The target was a plasmid stabilization protein from the Bacteroidota/Chlorobiota group.

Target sequence: MKLVLHSKASHELEDITEWYENKEPGLGADFILDFEISLQTIKRHPESGTPLTPNERRFSLSKFPYGIIYSLDIDGIIVFAIMHIKRKPDYWSSRKEI

Starting nanobody, numbered sequentially along the chain: QVQLQESGGGLVQAGGSLRLSCAAAGRTYLILYMGWFRQAPGKEREFVGTMNRFDGTTYYADSVKGRFIISRDNAKNTVYLQMNSLKPEDTAVYYCAAAPVLFTDTPTNAYWGQGTQVTVSS

The two are predicted to dock like this:
Amino acid sequence: MKLVLHSKASHELEDITEWYENKEPGLGADFILDFEISLQTIKRHPESGTPLTPNERRFSLSKFPYGIIYSLDIDGIIVFAIMHIKRKPDYWSSRKEI
Amino acid sequence: QVQLQESGGGLVQAGGSLRLSCAAAGRTYLILYMGWFRQAPGKEREFVGTMNRFDGTTYYADSVKGRFIISRDNAKNTVYLQMNSLKPEDTAVYYCAAAPVLFTDTPTNAYWGQGTQVTVSS
Repeated sequence: MKLVLHSKASHELEDITEWYENKEPGLGADFILDFEISLQTIKRHPESGTPLTPNERRFSLSKFPYGIIYSLDIDGIIVFAIMHIKRKPDYWSSRKEI
Repeated sequence: QVQLQESGGGLVQAGGSLRLSCAAAGRTYLILYMGWFRQAPGKEREFVGTMNRFDGTTYYADSVKGRFIISRDNAKNTVYLQMNSLKPEDTAVYYCAAAPVLFTDTPTNAYWGQGTQVTVSS
């Protein structure tokens, strides 16, 4: 199954990873690994995320306070955001328009 | 930002071997996968193979499986592509690619090197 990150989700991934790496060397790599393992789980079990809207779901990371916001359709998975658990739940909604 | 530099390209006869290198510099904590794409004249860029830098797991295109081997040197933030049993159809510009997530198609969020030419003569 194909999985694509929206460009703004890619930017969030970089920003969050850098933030953790600045807190402690190696912590950014730990974040990337948790994110990748979560993505692999989503690819194997696309309906495992908690529904947010009819078409979008949230999958929580295991070790970090973030969730992956993604959609599933016939062509695959689109990741729209990597959202901190305390952030406004719909800030990513404009990203659905590409 | 991550910078990638390829080296090791050149001219080799069919059946021969060549080893490419790709060194990563900069914010290397942003990348989990490093790998290779290639582009022959008049063709789209195609996946060759990639490696998870942390556990060493590799993925290869069917056209190169068994002939090409990816390895790495963690101390140098470098991955290598050992190309054996080369064929004229392996002639292409080879690009190093790095990304935070697994890629087997051309990724939209990867870092790219400048490319190194590999020419296999018959």

All the structures and binding outcomes here came from computation, and none was measured.

## Step 1: Y29→R/L30→K

We began in the binder's CDR1, where Y29 lay against target T17, E18 and E21, and L30 against E14 and T17. Y29→R/L30→K was predicted to hinder binding severely. No reliable complex emerged, so positive charge alone was apparently not enough for this acidic helix.

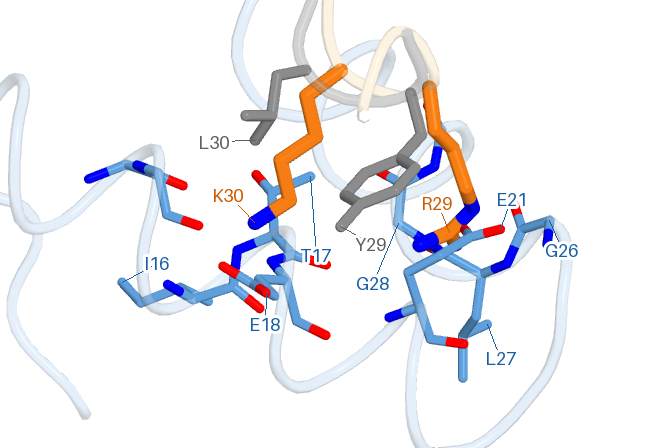
Y29→R/L30→K laid onto the earlier pose near target E14, T17, E18 and E21, with old side chains gray, new ones orange and target residues blue. In every panel, a dashed line is a polar contact in that particular model; a bond that most other predictions lack is treated as absent in the text.

## Step 2: R27→K/Y29→F

Binder R27 formed a salt bridge with target E18, close to Y29. With R27→K/Y29→F, predicted affinity rose, and this became the current lead. K27 kept the bridge and also packed against E18, while F29 stayed on E18 and E21. Charge and ring both survived, but neither change could be credited alone.

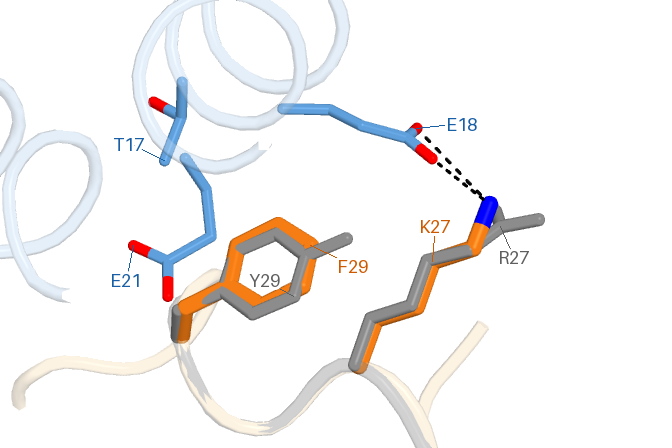
R27→K/Y29→F with target T17, E18 and E21.

## Step 3: L102→N

In CDR3, L102 hydrogen-bonded to target E36 through its backbone. The L102→N mutation spared predicted affinity and was not kept. N102 only grazed E36, suggesting that little depended on that bond.

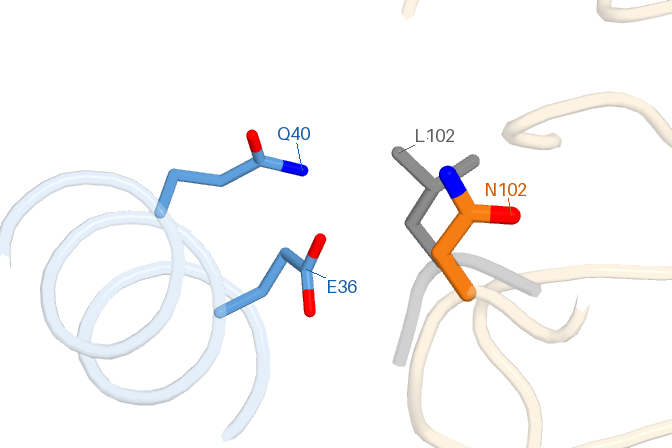
L102→N with target E36 and Q40.

## Step 4: D105→Y

D105 in CDR3 had initially paired with target K2, but had no stable partner in the current lead. D105→Y helped modelled binding and was carried forward. Y105 packed against target L3, L39 and K43, and its backbone hydrogen-bonded to that of L5. Binder T106 gained a bond to S10, while F54 left A29 and L102 lost its bond to E36. The ring probably covered a nonpolar patch between strand and helix that aspartate could not use.

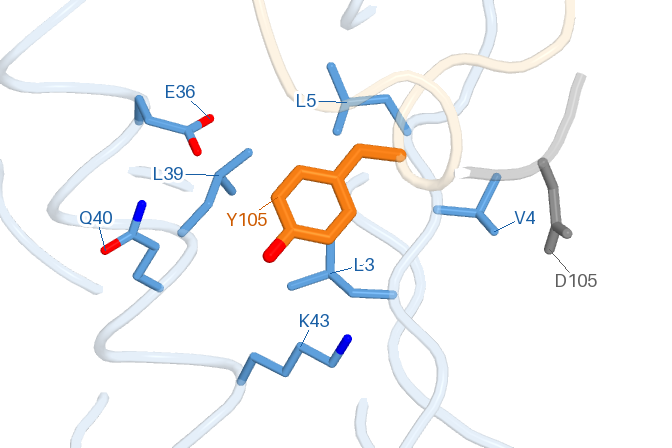
D105→Y amid target L3, L5, L39 and K43, with the old binder laid onto the new pose.

## Step 5: F29→M/Y105→D

Next came the rings of F29, on target E18 and E21, and Y105, on L3, L39 and K43. With F29→M/Y105→D, computed affinity fell sharply. M29 retained only E21, D105 merely brushed K2, and T106 lost its bond to S10. Reduced packing at both sites was the likely cost.

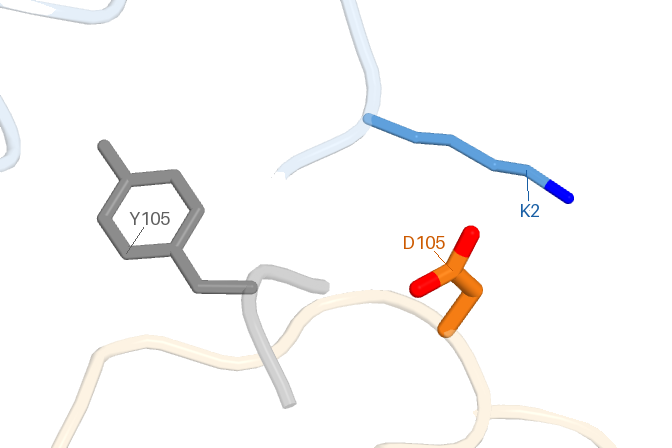
Y105→D near target K2, with the old binder laid onto the new pose.

## Step 6: L30→S

Binder L30 rested on target E14 and T17. On its own, L30→S badly compromised predicted affinity, leaving no trustworthy pose. Serine was probably too short to cover this stretch of helix.

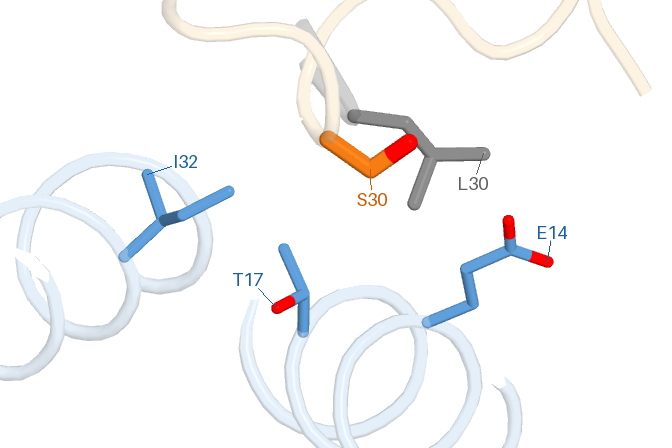
L30→S with target E14, T17 and I32.

## Step 7: T104→Y

T104 in CDR3 lightly touched target L3 and V4. For this binder, T104→Y was predicted to hinder binding. Y104 only skimmed K43, and although T106 gained packing on L5, the bonds from Y105 to L5 and T106 to S10 disappeared. The extra bulk seemed to unsettle its neighbours.

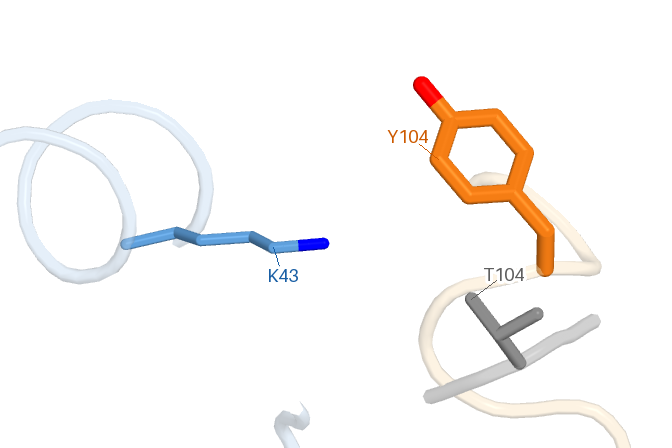
T104→Y beside target K43.

## Step 8: F54→V/V101→Y

F54 in CDR2 now sat on target L33, and V101 in CDR3 on F35 and L39. With F54→V/V101→Y, expected affinity stayed about where it was, and the current lead remained. V54 had no lasting contact. Y101 reached L5 and L39, but Y105 lost L39, K43 and its backbone bond to L5, so the tyrosines may have competed for space.

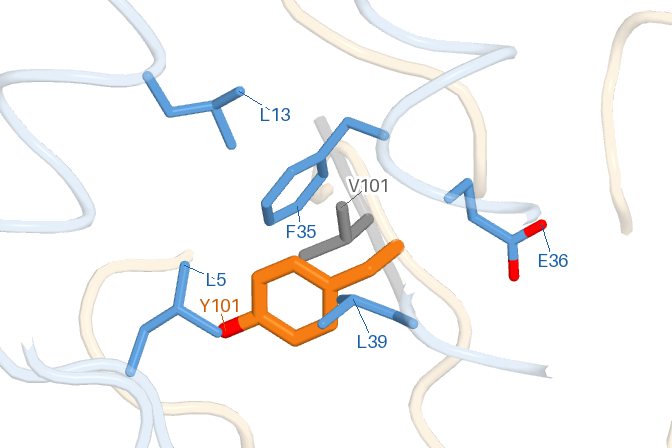
V101→Y among target L5, L13, F35 and L39.

## Step 9: F54→V/Y105→I

F54→V/Y105→I replaced the ring on target L33 and the ring on L3, L39 and K43. The pair largely spared predicted affinity and was not adopted. V54 hardly met L33, and I105 found no steady partner. Contacts shifted elsewhere, with binder P100 gaining I32 and L102 regaining its bond to E36, but they did not clearly explain why losing Y105 cost so little.

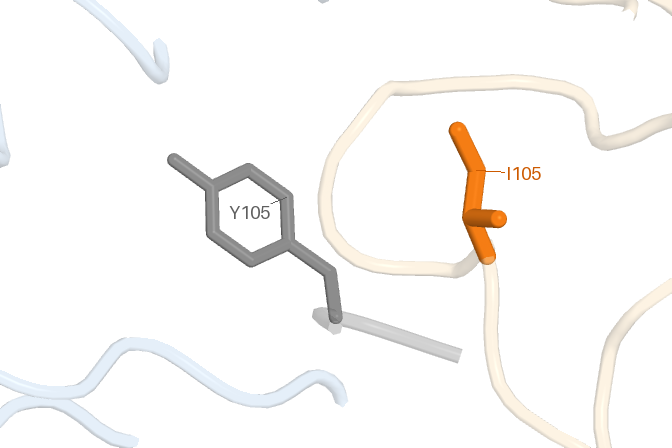
Y105→I, with the old binder laid onto the new pose and no target residue close enough to draw.

## Step 10: F29→Y/F54→A

Binder F29 still contacted target E18 and E21, and F54 contacted L33. F29→Y/F54→A was predicted to help binding and became the current lead. Y29 packed on E21, and even the small A54 reached L33. Binder L32 added L33, and V101 added E36. Trimming position 54 may have let these neighbours settle closer, though the changes were not tested separately.

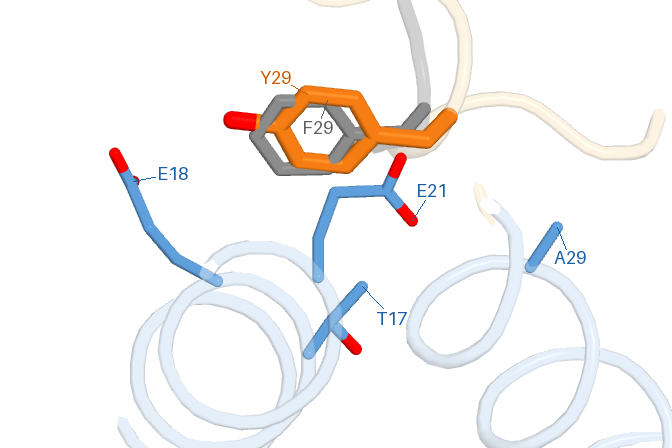
F29→Y with target T17, E18, E21 and A29.

## Step 11: Y29→T/L32→R

Back in CDR1, Y29 leaned on target E21, and L32 on I32, L33 and E36. With Y29→T/L32→R, modelled affinity fell steeply, and no dependable pose was found. Either losing the ring or pushing a charge against the target's I32 and L33 could have been responsible.

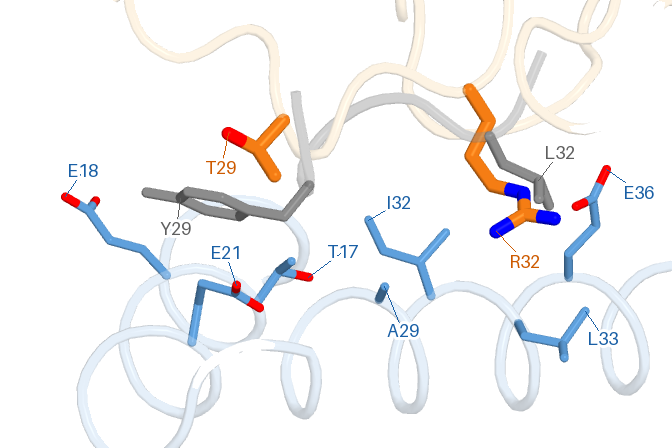
Y29→T/L32→R near target E21, I32, L33 and E36.

## Step 12: L30→S/L32→F

This step changed both CDR1 leucines, L30 on target E14 and T17, and L32 on I32, L33 and E36. L30→S/L32→F severely compromised predicted affinity, again without a credible complex. Since S30 alone had done the same earlier, this said little about phenylalanine at 32.

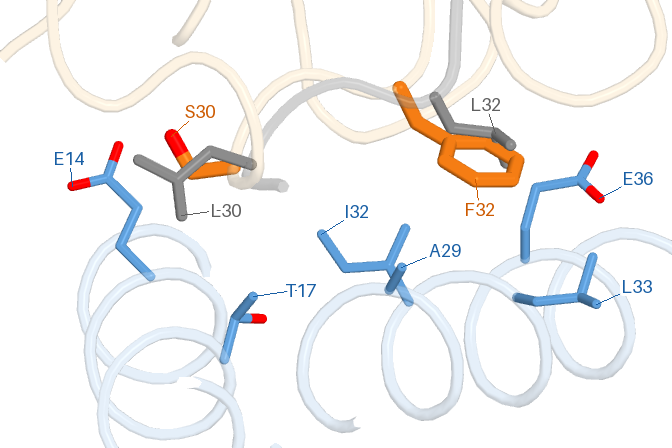
L30→S/L32→F near target E14, T17, I32 and L33.

## Step 13: P100→Q/Y105→D

In CDR3, P100 touched target L13, while Y105 covered L3, L39 and K43 and bonded to the L5 backbone. P100→Q/Y105→D greatly hindered computed binding. Q100 packed on L13 and I32 and hydrogen-bonded to S10, and D105 formed a salt bridge with K2. These gains apparently could not replace the tyrosine's packing, and removing proline may also have loosened the loop.

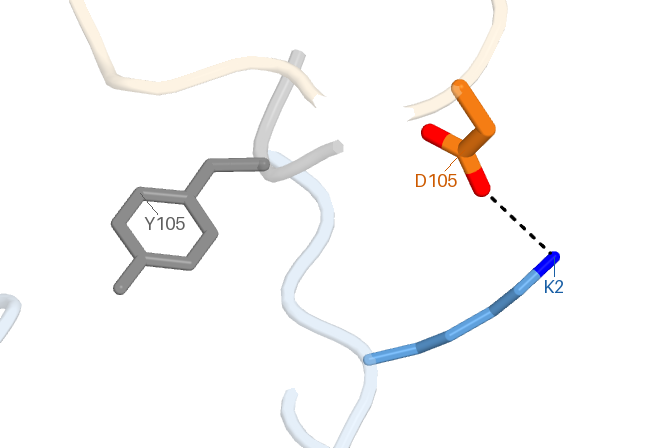
Y105→D beside target K2, with the old binder laid onto the new pose.

## Step 14: Y29→L/Y105→R

Here the changes fell on Y29, against target E21, and Y105, against L3, L39 and K43. With Y29→L/Y105→R, predicted affinity dropped far, and the binder could not be placed with confidence. Leucine lacked the flat ring, and arginine may have been repelled by K43, but the effects could not be separated.

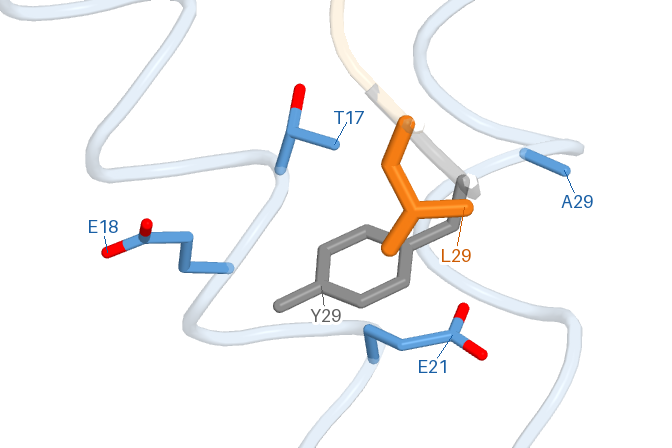
Y29→L near target T17, E18 and E21.

## Step 15: T106→Q

Binder T106 was only just in contact with target S10. The T106→Q mutation left expected affinity essentially intact and was not retained. Q106 packed on L5 and hydrogen-bonded to S10, and Y29 gained a bond to E18, while V101 lost E36. The added contacts brought no evident net benefit.

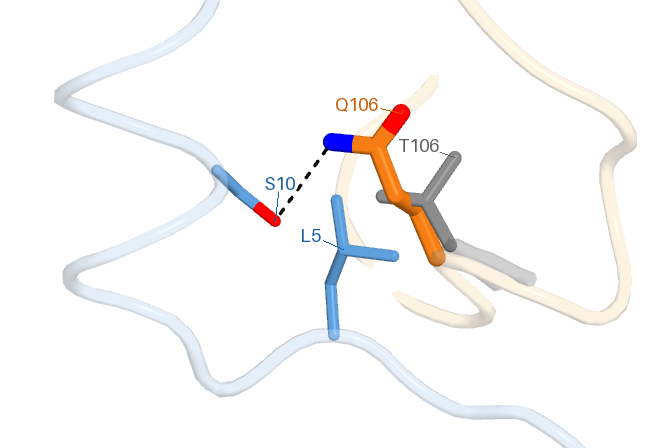
T106→Q with target L5 and S10.

## Step 16: V101→L/L102→N

Binder V101 packed against target F35, E36 and L39, while L102 grazed E36. V101→L/L102→N helped predicted binding and became the current lead. L101 spanned L5, L13, F35 and E36, whereas N102 only brushed E36 and Q40. Y105 traded its backbone bond to L5 for packing there and a hydrogen bond to E36, and Y29 bonded to E18. Binder L30 left E14, and P100 left L13. Because N102 had been neutral in an earlier design, leucine's better filling of the hydrophobic pocket was the likelier cause.

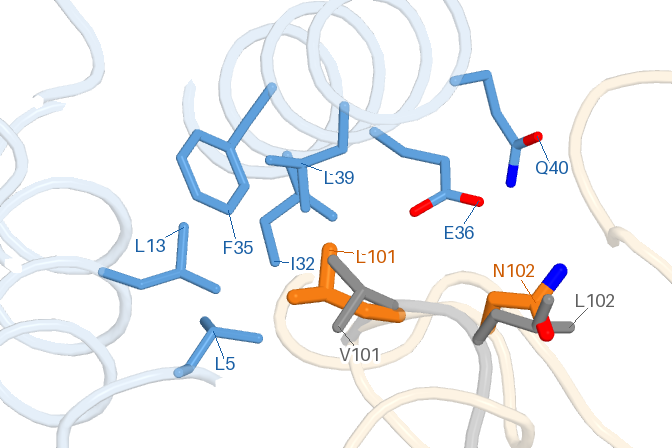
V101→L/L102→N among target L5, L13, F35, E36 and Q40.

## Step 17: Y29→F/L30→K

Binder Y29 now packed on target E18 and E21 and hydrogen-bonded to E18, while L30 touched T17. With Y29→F/L30→K, modelled affinity held roughly level, and the current lead stayed. F29 covered T17, E18 and E21, and K30 formed a salt bridge with E18, perhaps offsetting the lost hydroxyl. Lysine was thus tolerated beside a ring, hinting that R29 had been the trouble in step 1, although the background differed.

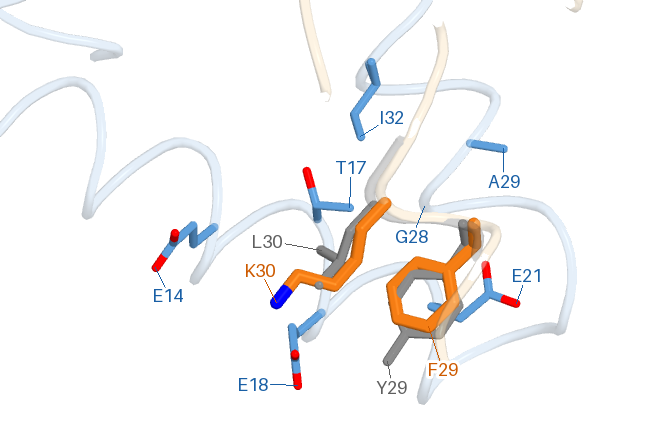
Y29→F/L30→K with target T17, E18 and E21.

## Step 18: L30→F/Y33→W

Binder L30 lay on target T17, and Y33 both packed against and hydrogen-bonded to E36. L30→F/Y33→W compromised predicted affinity. F30 reached E14 as well as T17, and W33 kept both interactions with E36, so the contacts did not explain the decline.

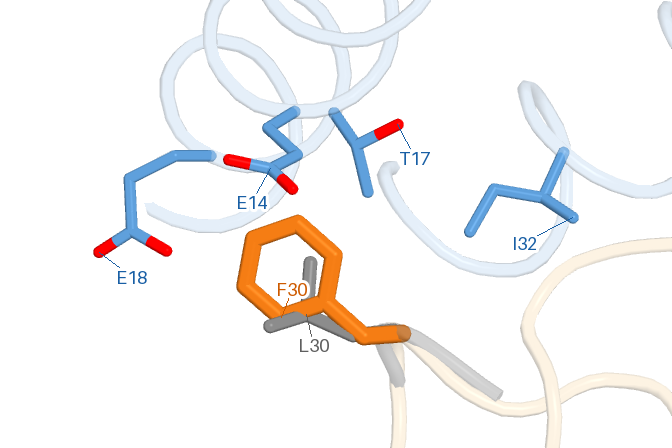
L30→F with target E14, T17, E18 and I32.

## What the predictions favored

The best design overall came from step 16 and carried R27→K/F54→A/V101→L/L102→N/D105→Y. Its interface was modelled with confidence, and it was predicted to bind far better than the starting nanobody.

Final sequence: QVQLQESGGGLVQAGGSLRLSCAAAGKTYLILYMGWFRQAPGKEREFVGTMNRADGTTYYADSVKGRFIISRDNAKNTVYLQMNSLKPEDTAVYYCAAAPLNFTYTPTNAYWGQGTQVTVSS

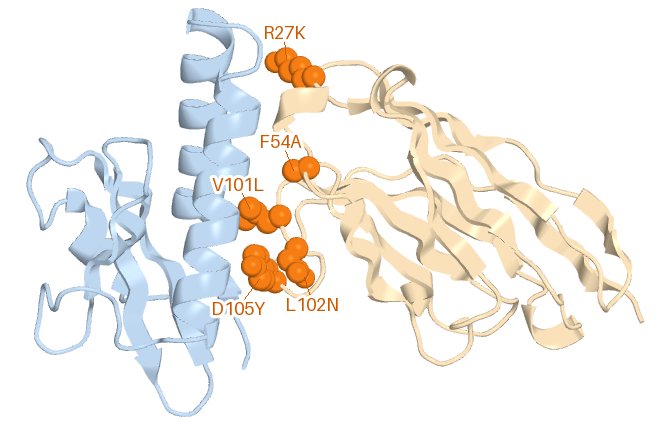
The whole final complex, with the target pale blue, the binder pale orange and side chains that differ from the start as orange spheres.

Along the target's acidic helix, the predictions favored a positive side chain at binder position 27 for E18, an aromatic ring at 29 against E18 and E21, and a long side chain at 30, either leucine or lysine. On the next helix, the best design kept L32 against target I32 and L33, and Y33 bonded to E36, while alanine sufficed at 54.

In CDR3, the models preferred leucine at 101, among target L5, L13 and F35, and tyrosine at 105, covering L3, L5 and L39 while bonding to E36 and Q40. Binder T106 paired its backbone with the target strand at L3 and L5, and N109 bonded to S10.

The clearest changes to avoid were serine at 30 and tyrosine at 104, each unfavorable on its own. Removing the ring at 29, or introducing a charge at 32 or 105, also accompanied large predicted losses, though always alongside another change. Overall, the predictions favored well-fitted nonpolar and aromatic packing, with salt bridges and hydrogen bonds in support.